Target, a DUF982 domain-containing protein from Kaistia: MNHKFAPVYLWNSDGKQFAVSDVLRVAKWLTELWPAEYRGTDRHIEAMEICLLELEGNATPDDVRALFVEAAFEADLLAVDLLA

Starting design, a 66-residue minibinder: MSLRELKAKKIFEGLAIVVDAYENGTKSERERVIKRVMDFLKALRKARSEEEIELLAEALKEAASQ

The site is mostly helical. The target presents nonpolar Leu24, Ala27, Ile45, Met48, Leu52 and Leu55 alongside Thr31 and the charged Lys28, Asp42, Glu49 and Glu56. The binder meets them with its first two helices.

All structures and binding outcomes here are computed, so they are plausible estimates rather than measurements. Each mutant is made from the template, the best binder so far.

## Position 8

Problem: Ala8 rests against target Ile45. Does a mutant with leucine in its place outperform the template?

Solution: No, it is predicted to bind far worse. Leucine adds target Gly40, but binder Ile11 and Leu15 lose contacts, suggesting that the extra bulk displaces the first helix.

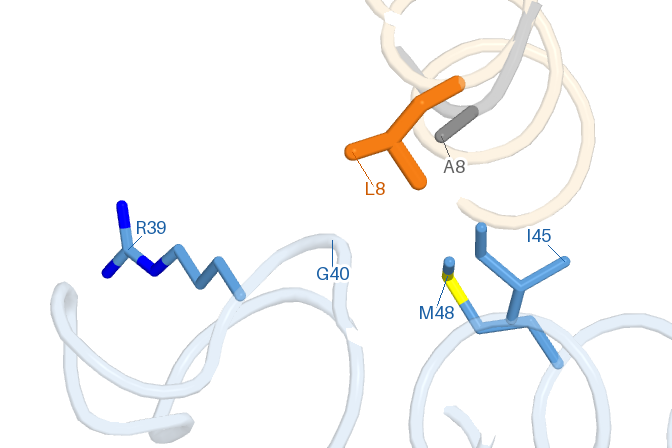
Leucine in place of Ala8 near target Gly40 and Ile45, with the old side chain gray, the new one orange and target residues blue. Dashes in these pictures mark polar contacts in a single prediction; a bond that most other predictions lack is treated as absent in the text.

## Position 22

Problem: Tyr22 lies against target Leu24 and Leu55. Does phenylalanine in its place help or hurt?

Solution: It helps predicted binding, and this mutant becomes the template. The ring meets the same leucines, which probably favor it without the polar hydroxyl.

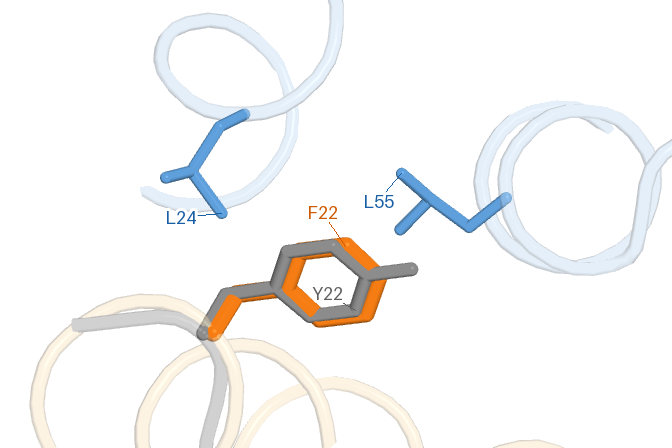
Phenylalanine in place of Tyr22, beside target Leu24 and Leu55.

## Position 34

Problem: Ile34, on the second helix, touches target Leu55 and Glu56. What is the verdict on glutamine in its place?

Solution: Unfavorable, with much weaker predicted binding. Glutamine hydrogen-bonds to the backbone of target Leu55 but leaves Glu56. The bond apparently cannot repay the lost nonpolar packing.

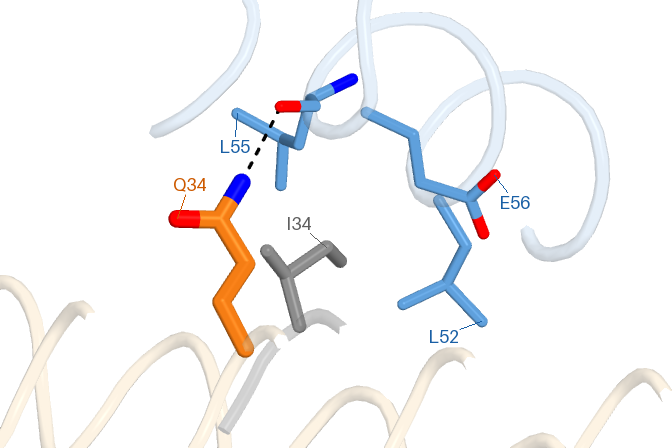
Glutamine in place of Ile34, near target Leu55 and Glu56.

## Positions 11, 15 and 23

Problem: Ile11 touches target Met48 and Glu49; Leu15 nestles among target Ala27, Leu30, Thr31, Met48 and Leu52; Glu23 pairs with target Lys28. Would phenylalanine, methionine and aspartate in their respective places tighten or loosen the grip?

Solution: Loosen it greatly, the prediction says. Phe11 adds target Leu52, Met15 trades target Leu30 for Cys51, and Asp23 keeps the salt bridge. Binder Val19 and Val37 lose contacts, perhaps through crowding, though no single mutation can be blamed.

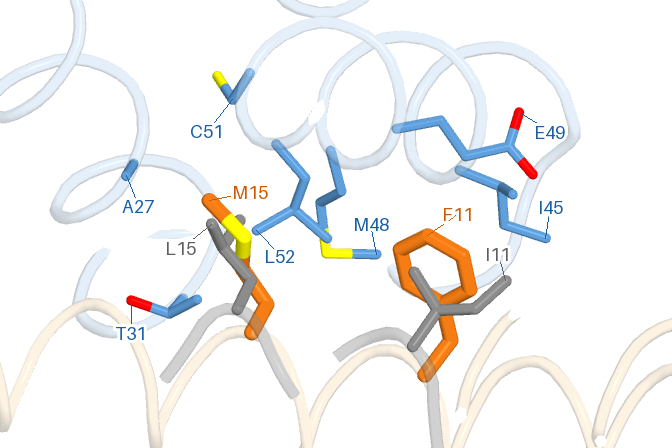
Methionine in place of Leu15 and phenylalanine in place of Ile11, near target Met48, Cys51 and Leu52.

## Positions 4, 15 and 23

Problem: Arg4 and Glu23 form salt bridges with target Asp42 and Lys28, either side of Leu15's pocket. Do serine in place of Arg4, histidine in place of Leu15 and aspartate in place of Glu23 weaken the interaction?

Solution: Yes, predicted binding falls sharply. No reliable pose emerges, so contacts cannot explain it. Removing a charge and burying a polar ring are both plausible costs.

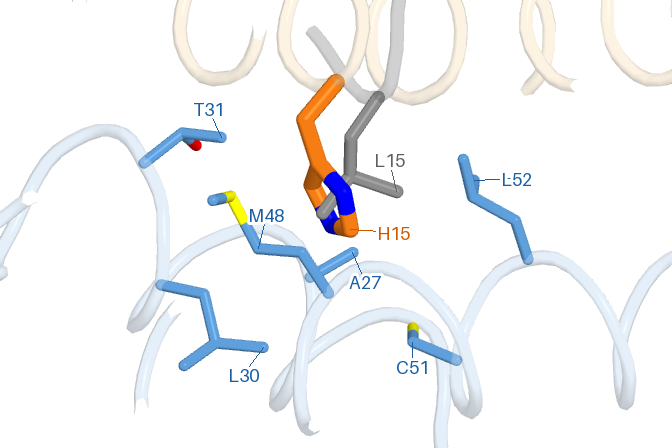
Histidine in place of Leu15, near target Ala27, Met48 and Leu52.

## Positions 12, 16 and 22

Problem: Phe12 touches target Thr31, Arg39, His44 and Met48; Ala16 grazes target Thr31; Phe22 meets target Leu24 and Leu55. With arginine, proline and tryptophan in their respective places, does the mutant beat the template?

Solution: No, it is predicted to fall far short, and its placement on the target is uncertain. Proline may disrupt the first helix, but its effect is not isolated.

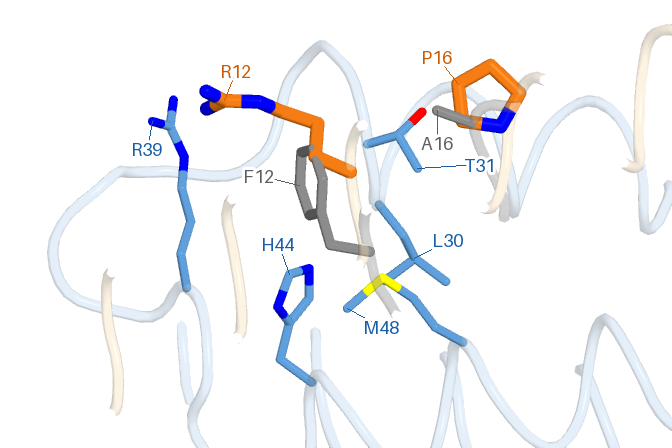
Arginine in place of Phe12 and proline in place of Ala16, near target Thr31, His44 and Met48.

## Position 28

Problem: Ser28 has no lasting contact with the target. Does glutamate in its place help or hurt?

Solution: Neither; predicted binding is about the same, and the template stays. Glutamate finds no steady partner either, presumably being too far away.

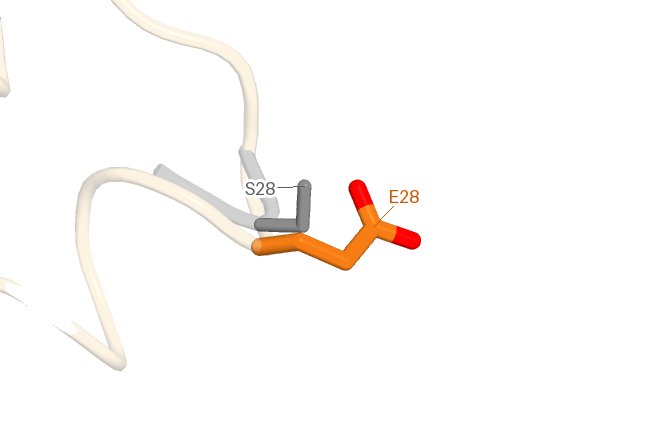
Glutamate in place of Ser28, with no target residue close enough to draw.

## Position 15

Problem: Leu15 reaches target Ala27, Leu30, Thr31, Met48 and Leu52. What is the verdict on isoleucine in its place?

Solution: Unfavorable, with far weaker computed binding. Isoleucine misses target Ala27 and Leu30, and binder Val19 leaves target Leu24. The size is unchanged, but branching nearer the backbone seems to fit this pocket poorly.

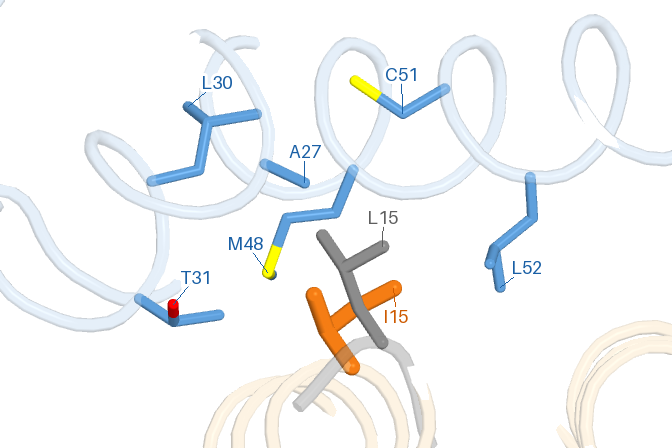
Isoleucine in place of Leu15, near target Ala27, Leu30 and Met48.

## Positions 12, 15 and 34

Problem: Phe12 and Leu15 share target Thr31 and Met48, while Ile34 meets target Leu55 and Glu56. Would threonine, methionine and tyrosine in their respective places tighten or loosen the grip?

Solution: Loosen it considerably, as modelled. Thr12 keeps only target Thr31, Met15 misses target Leu30, and Tyr34 merely brushes target Leu55. Thinner packing across these positions may add up.

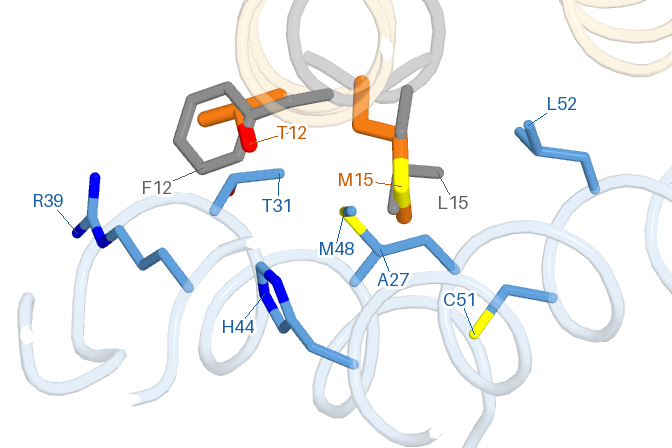
Methionine in place of Leu15 and threonine in place of Phe12, near target Thr31 and Met48.

## Position 18

Problem: Val18 sits against target Leu52. Does serine in its place weaken the interaction?

Solution: Yes, the predicted loss is large. Serine scarcely reaches that leucine, and binder Phe12 loses target Arg39. A small polar side chain probably covers this nonpolar spot poorly.

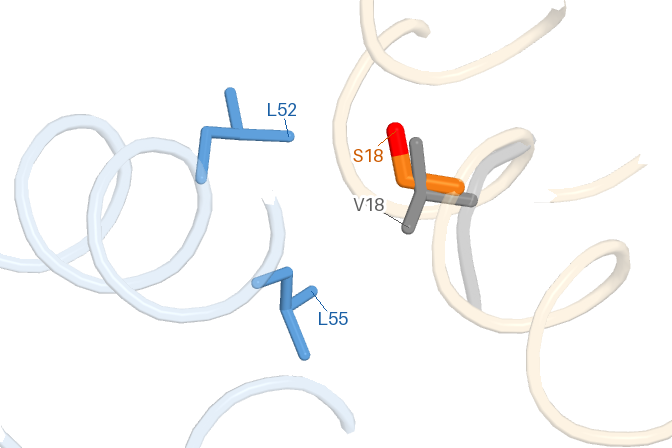
Serine in place of Val18, near target Leu52 and Leu55.

## Position 15 again

Problem: Leu15 occupies the pocket between target Ala27 and Met48. Does methionine in its place, alone this time, outperform the template?

Solution: No, predicted binding is worse, though less so than with isoleucine. Methionine keeps leucine's partners and adds target Cys51, so contacts do not explain the loss. Its more flexible chain may cost more to hold still.

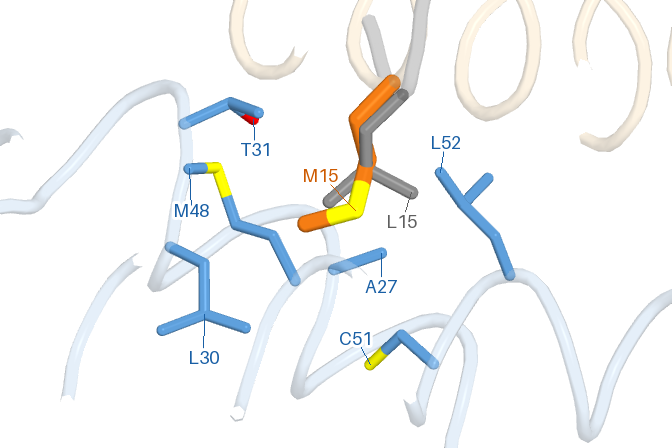
Methionine in place of Leu15, near target Leu30, Met48 and Cys51.

## Position 22 again

Problem: Phe22 covers target Leu24 and Leu55. Does arginine in its place help or hurt?

Solution: It hurts predicted binding severely. Arginine keeps only target Leu24, and binder Val18, Val19 and Ile34 lose contacts. A charged chain seems a poor substitute for a ring between leucines.

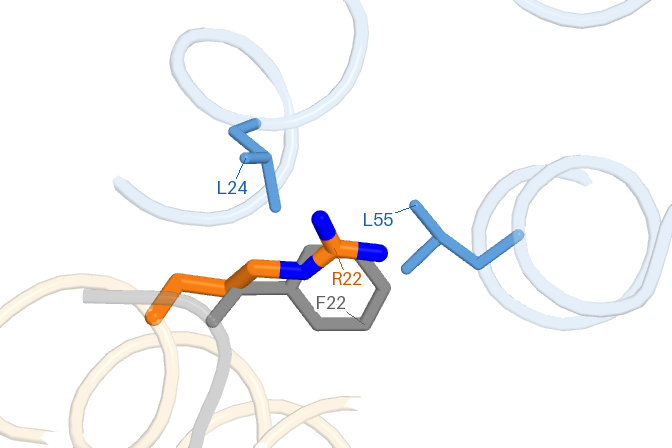
Arginine in place of Phe22, beside target Leu24 and Leu55.

## Positions 15, 23 and 34

Problem: Leu15 fills its pocket, Glu23 pairs with target Lys28, and Ile34 touches target Leu55 and Glu56. What is the verdict on isoleucine, tyrosine and valine in their respective places?

Solution: Unfavorable, with much weaker expected binding. Ile15 again misses target Ala27 and Leu30, Val34 shifts from target Leu55 to Leu52, and the salt bridges to target Lys28 and Asp42 vanish. Isoleucine is costly alone and may suffice to explain this.

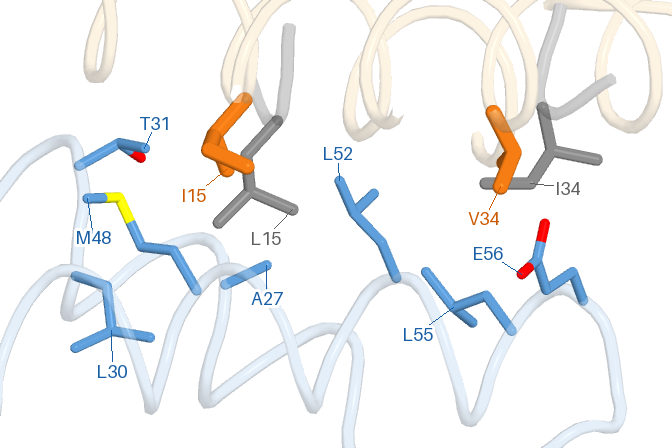
Isoleucine in place of Leu15 and valine in place of Ile34, near target Met48, Leu52 and Glu56.

## Positions 27, 34 and 41

Problem: Lys27 has no steady target partner, Ile34 meets target Leu55 and Glu56, and Leu41 touches target Leu52. Would glutamine in place of Lys27, with valine in place of both others, tighten or loosen the grip?

Solution: Neither, by prediction, so the template stays. Val34 keeps isoleucine's partners, while Val41 only skims target Glu49 and Leu52. Smaller nonpolar side chains appear tolerable here.

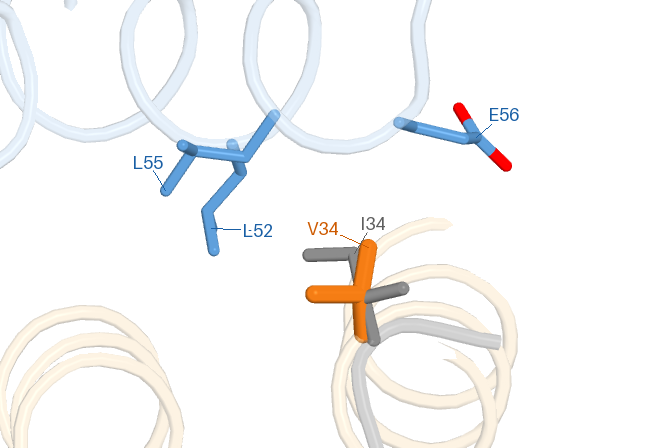
Valine in place of Ile34, near target Leu55 and Glu56.

## Positions 5, 12 and 13

Problem: Glu5 and Glu13 lack steady target contacts, while Phe12 touches target Thr31, Arg39, His44 and Met48. Do glycine in place of Glu5, arginine in place of Phe12 and glutamine in place of Glu13 weaken the interaction?

Solution: No, the predicted interaction tightens, and this mutant becomes the template. Arg12 keeps target Thr31 and Met48, Leu15 trades target Leu30 for Cys51, Ala16 settles on target Thr31, and Val19 loses target Leu24 and Ala27. These shifts do not clearly explain the gain. A more positive binder may suit the site's acidic residues, but no mutation earns individual credit.

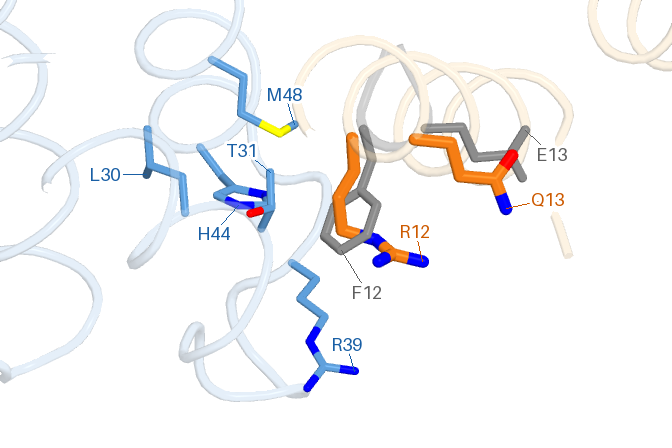
Arginine in place of Phe12 and glutamine in place of Glu13, near target Thr31, Arg39 and Met48.

## Positions 4, 8 and 34

Problem: Arg4 pairs with target Asp42, Ala8 touches target Ile45, and Ile34 meets target Leu55 and Glu56. With lysine, leucine and tyrosine in their respective places, does the mutant outperform the template?

Solution: No, it is predicted to do far worse, with no dependable pose to inspect. Leu8 is a reasonable suspect, given its effect alone.

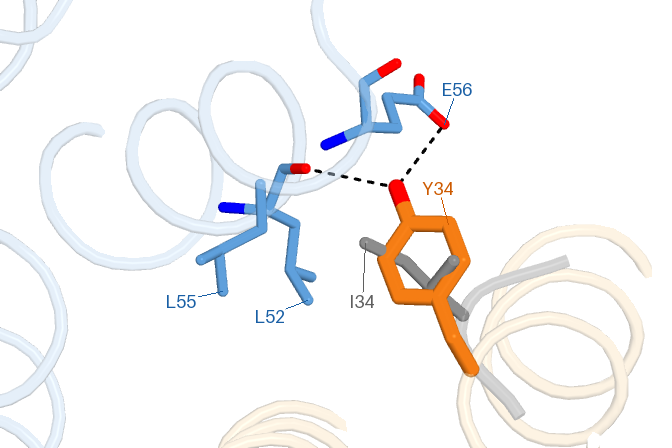
Tyrosine in place of Ile34, near target Leu52, Leu55 and Glu56.

## What the target wants

The best design, predicted to bind far better than the start, carries Gly5, Arg12, Gln13 and Phe22: MSLRGLKAKKIRQGLAIVVDAFENGTKSERERVIKRVMDFLKALRKARSEEEIELLAEALKEAASQ

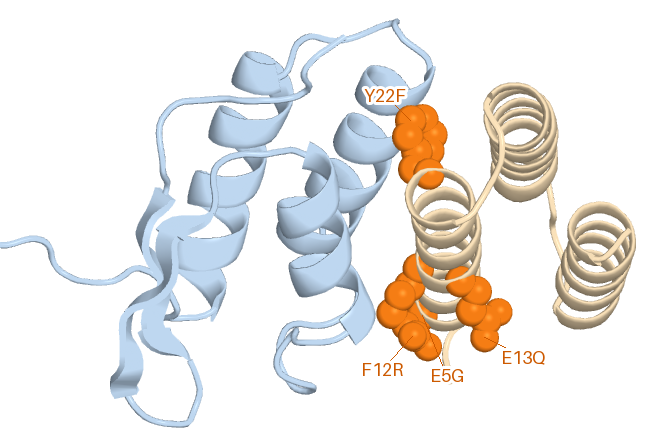
The final complex, with the target pale blue, the binder pale orange and side chains that differ from the start as orange spheres.

The predictions favor a closely fitted nonpolar core: leucine at binder position 15 between target Ala27, Met48 and Leu52, valine at 18 against target Leu52, phenylalanine at 22 across target Leu24 and Leu55, and a small alanine at 8 beside target Ile45. Position 34 suits isoleucine or, in one combination, valine. Position 12 need not be aromatic, since arginine serves alongside Gly5 and Gln13.

Binder Ile11, Val37, Met38 and Leu41 complete the modelled packing. Around it, binder Arg4, Glu23 and Arg45 pair with target Asp42, Lys28 and Glu49, although no mutant tests these bridges individually.

The predictions disfavor bulk at position 8, isoleucine or methionine at 15, polar or charged side chains at 18, 22 and 34, and possibly proline within the first helix.